Scientist: The target is a cyanobacterial protein containing an RNA polymerase sigma-70 region 4 domain. Where does the nanobody sit?

Colleague: On a mostly helical surface that mixes hydrophobic and charged side chains. All structures and binding effects here are computed, not measured.

Scientist: I number each chain sequentially. The target is: MLPDEVVAVECLKGDLRALLEQLPELQGQVMRMRYGIEDGEPMSLTAIGRHLGISRDRVRNLERDGLANLRRRREAVQAYVAS

The starting nanobody, our first reference, is: EVQLVESGGGLVQPGGSLRLSCAASGRAISSYVSAWYRQAPGKGRELVAGIGWLGSTSYADSVKGRFTISRDNAKNTLYLQMNSLRPEDTAVYYCAATDLEGLLSLLAGRSATIYWGQGTLVTVSS

Folding the sequences together gives this model.
């Protein structure tokens, strides 16, 4: 791990887990596997599909929807804190 | 995009204290994962302290108990309080920030946009 990535990994993973817990379960699972959030290496769309028993296209859509939801939830936290 | 401007560096004697500031503009600093880094002459850049969106903090072992990272959202400013300074703390100190997309890119092993300040020099010498 490069020195300039250490802060991001420590702070991001904790905060990111909190946000991911708010997503629909399958979206959260795909996001955690895609980005290696819990443990282990980031997984490819194909590997996630094999693991979950769903198509690569379905995984891609779940990731897209999960990213959109994650952005909205982070923005909602920011707006709440700023008020 | 966010712009970051550090201030507060200078010459200080061993055992002294300084507070560094990183004024953010363009975007709210609270929307970023933020950190202080430092780079001594001829050495690599190293993490000093970090703070997440929800306020969790982490510190390099070499500065634990002496340095405190904090964020004032109303002033849009990141701080580093440095106490009990030692000659080995001499470095250029940088604030850095990245957003959600940047950090997800780093986790996926890809490059990310990281916003850096210009740096502020801290010299600890008698």
């Amino acid at each position: 791990m490069l020195p300039d990535e250490v802060v991001a990994v420590e702070c991001l993973k904790g905060d990111l887990r909190a946000l991911l817990e708010q997503l629909p379960e399958l979206q959260g699972q795909v996001m955690r596997m895609r980005y290696g959030i819990e443990d282990g290496e980031p997984m490819s769309l194909t590997a996630i599909g094999r693991h979950l028993g769903i198509s690569r296209d379905r995984v891609r859509n779940l990731e897209r929807d999960g990213l959109a939801n994650l952005r909205r939830r982070r923005e909602a936290v920011q707006a709440y804190v700023a008020s | 995009e966010v712009q970051l401007v550090e201030s507060g560096g200078g010459l200080v004697q061993p055992g002294g204290s300084l507070r560094l500031s990183c004024a953010a503009s363009g975007r709210a600093i609270s929307s970023y994962v933020s950190a202080w880094y430092r780079q001594a002459p001829g050495k690599g850049r190293e993490l000093v302290a970090g703070i997440g969106w929800l306020g969790s903090t982490s510190y390099a072992d070499s500065v634990k108990g002496r340095f405190t990272i904090s964020r004032d959202n109303a002033k849009n400013t990141l701080y580093l309080q440095m106490n009990s300074l030692r000659p080995e703390d001499t470095a250029v100190y940088y604030c850095a920030a990245t957003d959600l997309e940047g950090l997800l890119s780093l986790l996926a092993g890809r490059s990310a946009t990281i916003y850096w300040g210009q740096g502020t020099l801290v010299t600890v010498s008698s």

Its S31 in CDR1 touches target Q78, and L107 in CDR3 touches target K13. Does S31Q+L107W help or hurt?

Colleague: Neither, by prediction. W107 adds target L16, R17 and I37, while Q31 only grazes target R74. The extra contacts bring no evident benefit, so the reference stays.

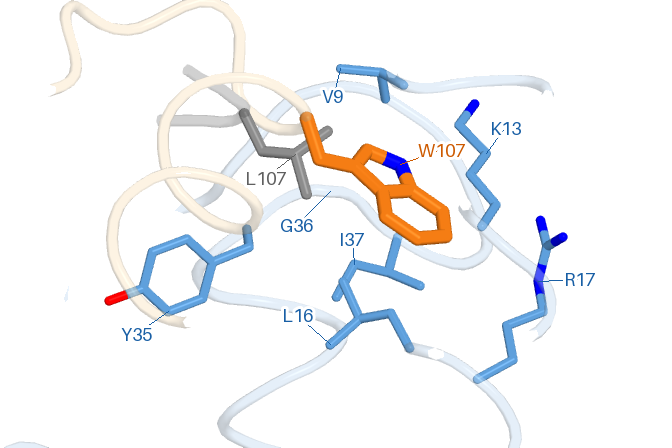
L107W near target K13, L16, R17 and I37, with the old side chain gray, the new orange and target residues blue. These views use one predicted model apiece and draw its polar contacts as dashes; the text follows the consensus of the predictions, so the two can differ.

Scientist: G52 in CDR2 grazes target D15, and L107 meets target K13. Would you expect G52I+L107F to loosen the hold?

Colleague: Yes, it is predicted to loosen. No reliable pose emerges; perhaps position 52 lacks room for isoleucine.

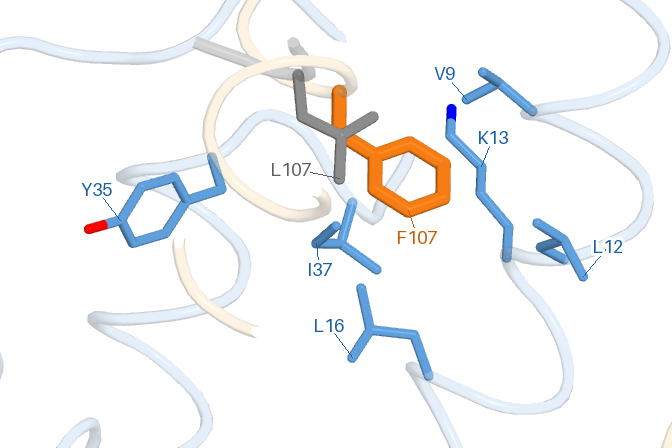
L107F near target L12, K13 and Y35.

Scientist: In CDR3, L104 rests on target Y35, and L106 has no steady partner. Does L104V+L106Y reduce predicted affinity?

Colleague: Yes, predicted affinity falls. The placement is uncertain, so contacts cannot explain why.

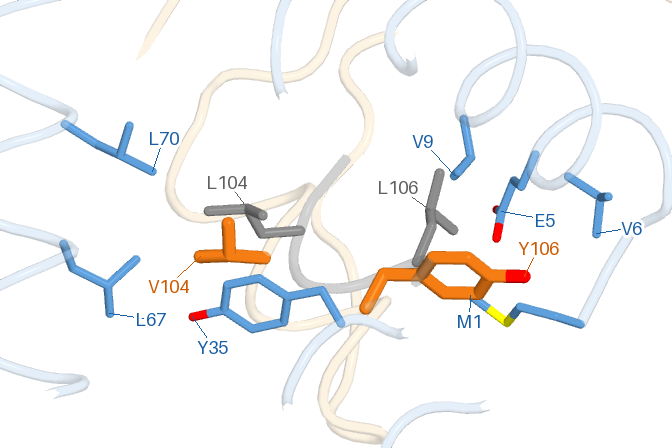
L104V+L106Y near target V9, Y35 and L70.

Scientist: S31 meets target Q78, and A108 meets target Y35. Is modelled binding preserved in S31W+A108V?

Colleague: Preserved and improved, in the prediction, making this the reference. W31 lies against target R74 and Q78, with a backbone hydrogen bond to the latter, and V108 spans target Y35 and P42. Either larger side chain may help by burying more surface.

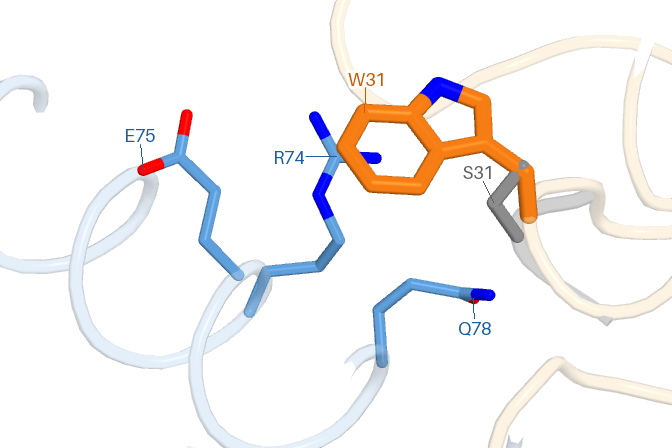
S31W near target R74, E75 and Q78.

Scientist: W31 now covers target R74 and Q78, and L100 in CDR3 contacts target L70, R71 and R74. Would W31Y+L100D raise or lower predicted binding?

Colleague: The model has it dropping sharply, with no dependable pose. Burying aspartate against leucine and arginine stems may be costly, though W31Y could contribute.

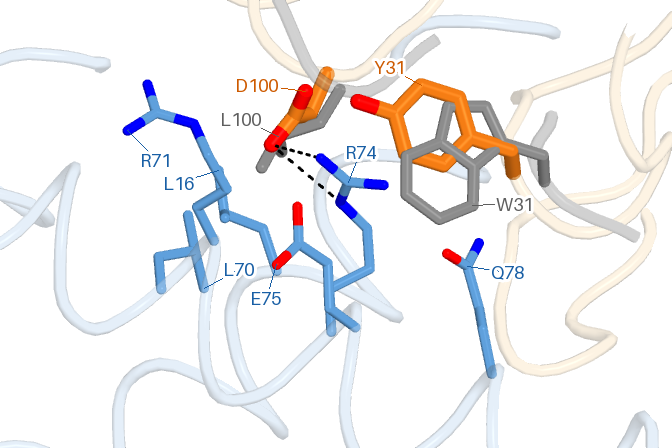
W31Y+L100D near target L70, R71, R74 and Q78.

Scientist: L54 in CDR2 touches target D15 and V77, and E101 forms a salt bridge with target R71. Does L54R+E101W help or hurt?

Colleague: It is predicted to hurt. R54 trades target V77 for A18, and W101 touches target R71 without pairing charges. Either loss could matter.

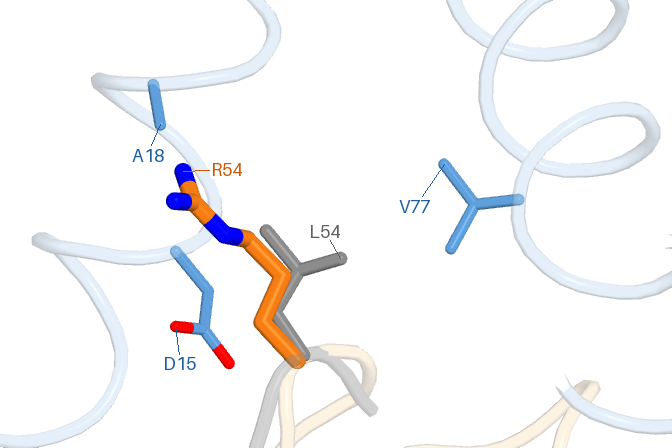
L54R near target D15, A18 and V77.

Scientist: E101 pairs with target R71, while I114 in CDR3 brushes target E5. Would you expect E101G+I114A to loosen the hold?

Colleague: Yes, the modelled hold loosens greatly, and the pose is unresolved. Losing the salt bridge or making CDR3 floppier might be responsible.

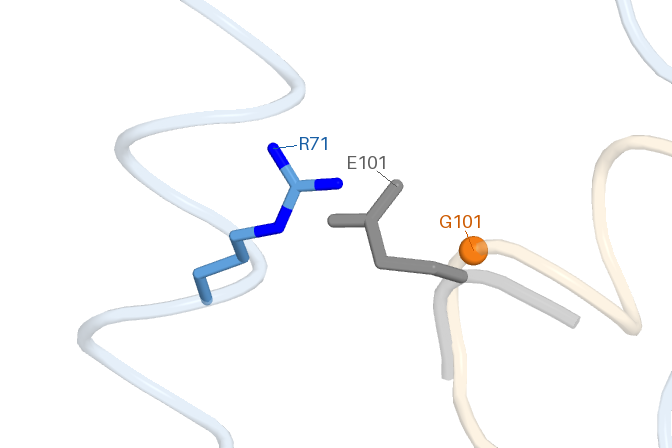
E101G near target R71.

Scientist: L103 in CDR3 leans on target V9. Does L103F reduce predicted affinity?

Colleague: No, computed affinity stays about level. F103 adds target L12 and L16, but the nanobody shifts, separating its V33 from target L12 and its L54 from target V77. Gains and losses may cancel.

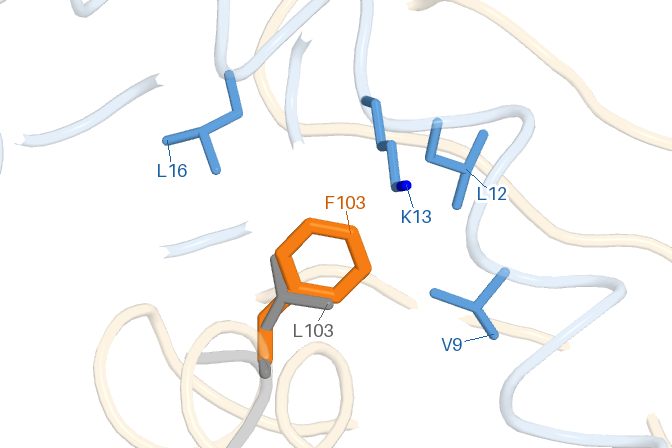
L103F near target V9, L12 and L16.

Scientist: L54 contacts target D15 and V77, and L103 contacts target V9. Is modelled binding preserved in L54N+L103E?

Colleague: No, predicted binding is reduced. N54 keeps only the backbone hydrogen bond to target D15, and E103 sits against target L12. Polar groups probably suit these hydrophobic neighbors poorly.

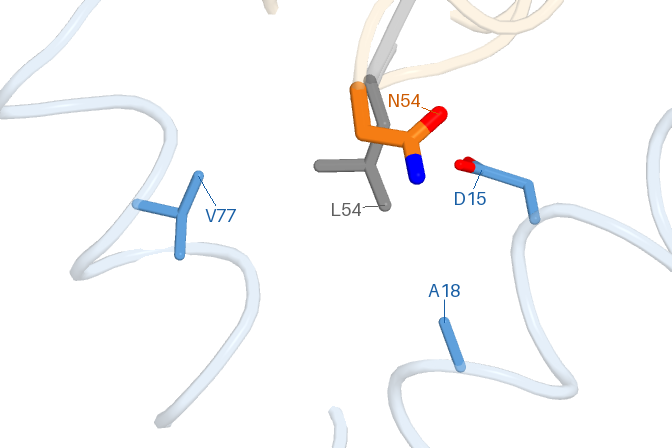
L54N near target D15, A18 and V77.

Scientist: L100 touches target L70, R71 and R74, and L106 now touches target M1 and V9. Would L100Y+L106R raise or lower predicted binding?

Colleague: It is expected to fall. Y100 hydrogen-bonds to target R71's backbone, and R106 pairs with target E5, but binder V33 and L107 lose contacts. New polar bonds may not repay the disturbed packing.

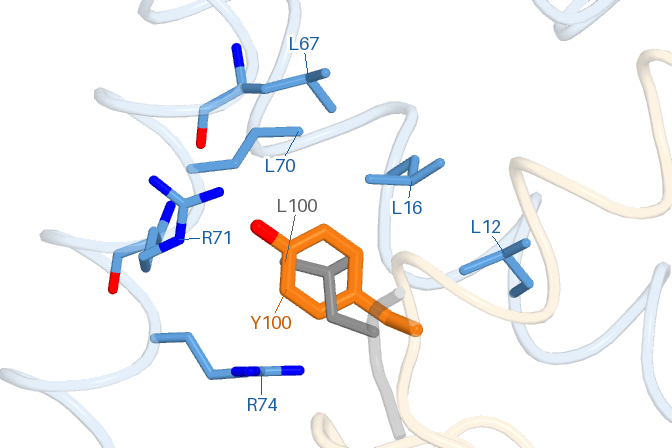
L100Y near target L12, L70, R71 and R74.

Scientist: S30 in CDR1 hydrogen-bonds to target Q78 and touches its V81; I114 skims target E5. Does S30I+I114H help or hurt?

Colleague: It hurts, by prediction. I30 bonds to target Q78 through backbone, W31 loses its own bond there, and H114 remains peripheral. Serine's hydroxyl may matter.

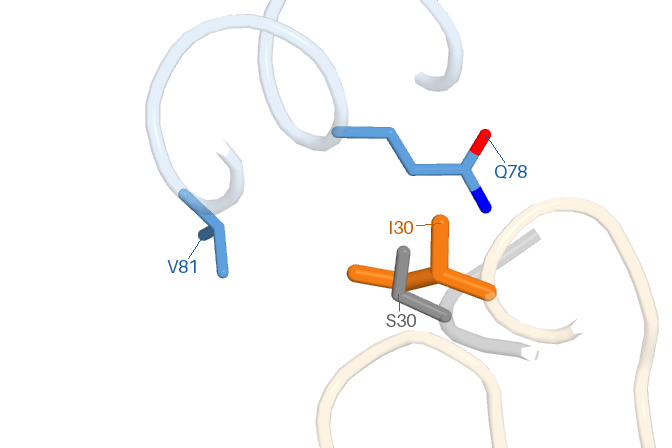
S30I near target Q78 and V81.

Scientist: G52 lies just within reach of target L12 and D15. Would you expect G52Y to loosen the hold?

Colleague: Yes, a large loss is expected, with no credible pose. Both mutants enlarging this glycine fare worse, suggesting tight space or a backbone shape that needs glycine.

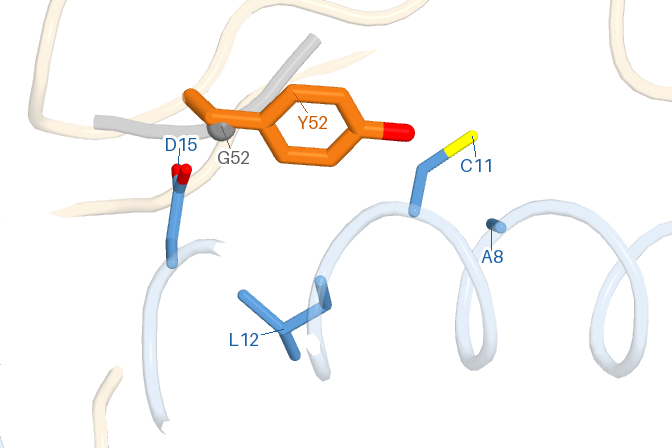
G52Y near target C11, L12 and D15.

Scientist: L54 meets target D15 and V77, and L106 meets target M1 and V9. Does L54P+L106S reduce computed affinity?

Colleague: Yes, predicted affinity drops steeply, and no placement is convincing. Proline lacks an amide hydrogen and might disrupt backbone bonding to target D15, while serine removes hydrophobic surface.

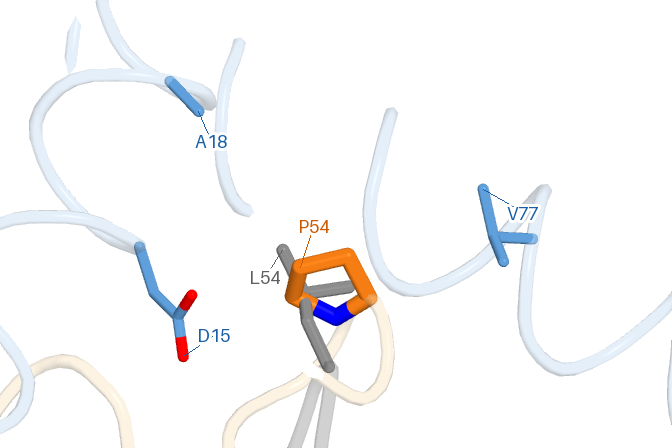
L54P near target D15, A18 and V77.

Scientist: S56 in CDR2 hydrogen-bonds to target D15. Is predicted binding preserved in S56I?

Colleague: Preserved and improved in the model, so this becomes the reference. I56 lies against target G14 and D15, and binder S30 and W31 gain backbone bonds to target R74. Glycine leaves helix surface exposed, and covering it plausibly outweighs serine's bond.

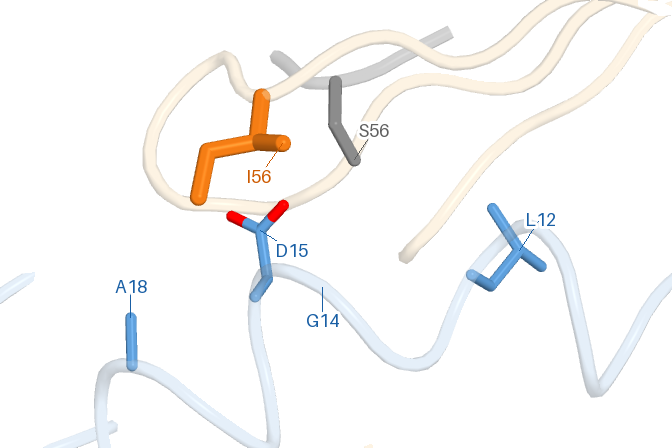
S56I near target G14 and D15.

Scientist: L103 now touches target V9 and L16, and V108 touches target Y35 and P42. Would L103G+V108L raise or lower predicted binding?

Colleague: Raise it greatly, by prediction, and this mutant becomes the reference. L108 adds target R34, G103 only brushes target L12, and binder W53 reaches target L16. Less bulk at 103 may let neighbors settle while leucine extends coverage, but neither change is isolated.

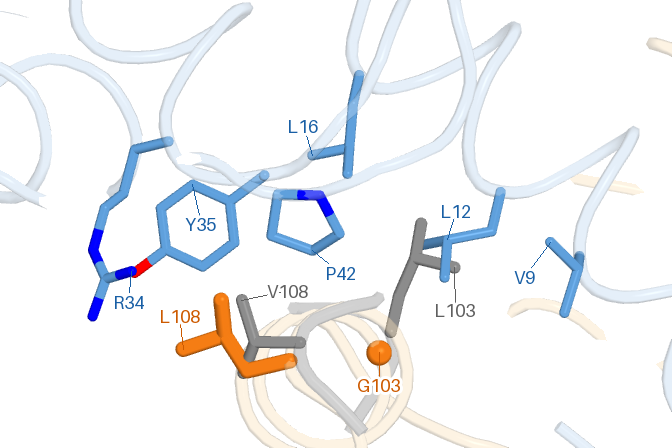
L103G+V108L near target L12, R34, Y35 and P42.

Scientist: I51 in CDR2 grazes target C11, and L54 contacts target D15 and V77. Does I51W+L54E help or hurt?

Colleague: It is expected to hurt badly. W51 gains nothing, and E54 exchanges leucine's packing partners for target L19. Repulsion from acidic target D15 may contribute.

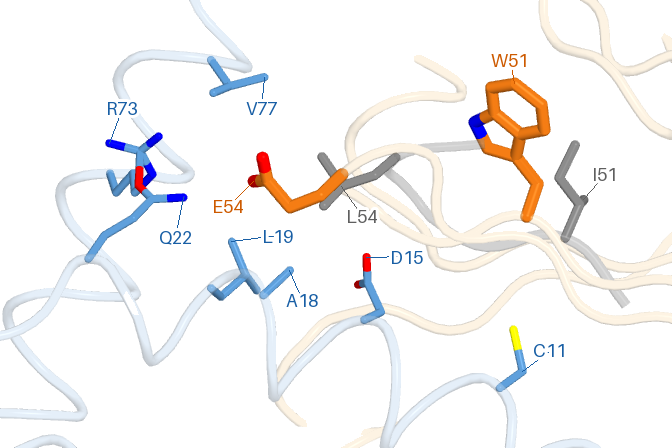
I51W+L54E near target C11, D15, L19 and V77.

Scientist: W53 nestles among target L12, D15, L16, L19 and R74, with L54 on target D15 and V77. Would you expect W53G+L54N to loosen the hold?

Colleague: Yes, the predicted hold is far looser. Both backbone bonds to target D15 survive, but the ring's contacts vanish and binder L100 and L104 lose packing. Those bonds alone seem insufficient.

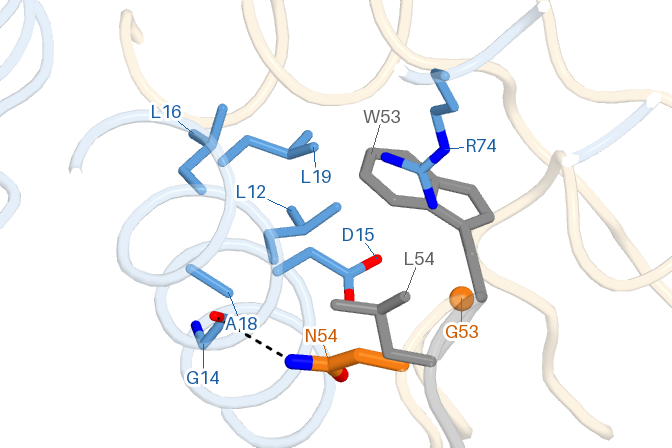
W53G+L54N near target L12, D15, L16 and L19.

Scientist: W31 covers target R74, E75 and Q78, and W53 fills that leucine-rich patch. Does W31R+W53L reduce predicted affinity?

Colleague: Yes, computed affinity falls heavily. R31 puts positive charge beside target R74, and L53 reaches only target D15. Repulsion and lost burial are both plausible causes.

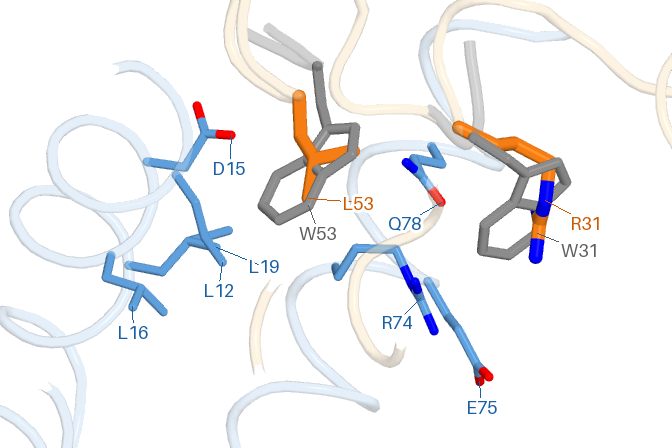
W31R+W53L near target D15, L16, R74 and Q78.

Scientist: Which design is best overall?

Colleague: The one carrying S31W+S56I+L103G+A108L, predicted to bind far better than the start, with a confidently modelled interface: EVQLVESGGGLVQPGGSLRLSCAASGRAISWYVSAWYRQAPGKGRELVAGIGWLGITSYADSVKGRFTISRDNAKNTLYLQMNSLRPEDTAVYYCAATDLEGGLSLLLGRSATIYWGQGTLVTVSS

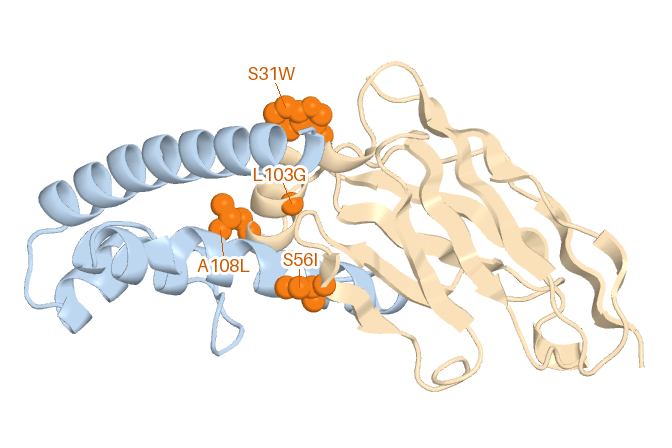
The final complex, target pale blue and binder pale orange, with side chains that differ from the start as orange spheres.

Scientist: What does this target want from a binder?

Colleague: The predictions favor broad hydrophobic coverage: tryptophan at 53 among the target's leucines, tryptophan at 31 along target R74 and Q78, leucine at 54 on target V77, and isoleucine at 56 over target G14. In CDR3, they favor leucines at 100, 104, 107 and 108 around target L70 and Y35, with glycine at 103 alongside L108. Polar anchors complete the fit: backbone bonds from 53 and 54 to target D15, serine at 30 for target Q78, and glutamate at 101 for target R71.

They disfavor bulk at 52, shrinking 53, polar residues or proline at 54, and charges beside like charges or hydrophobic patches. Most of those lessons come from paired changes, so individual blame remains an inference.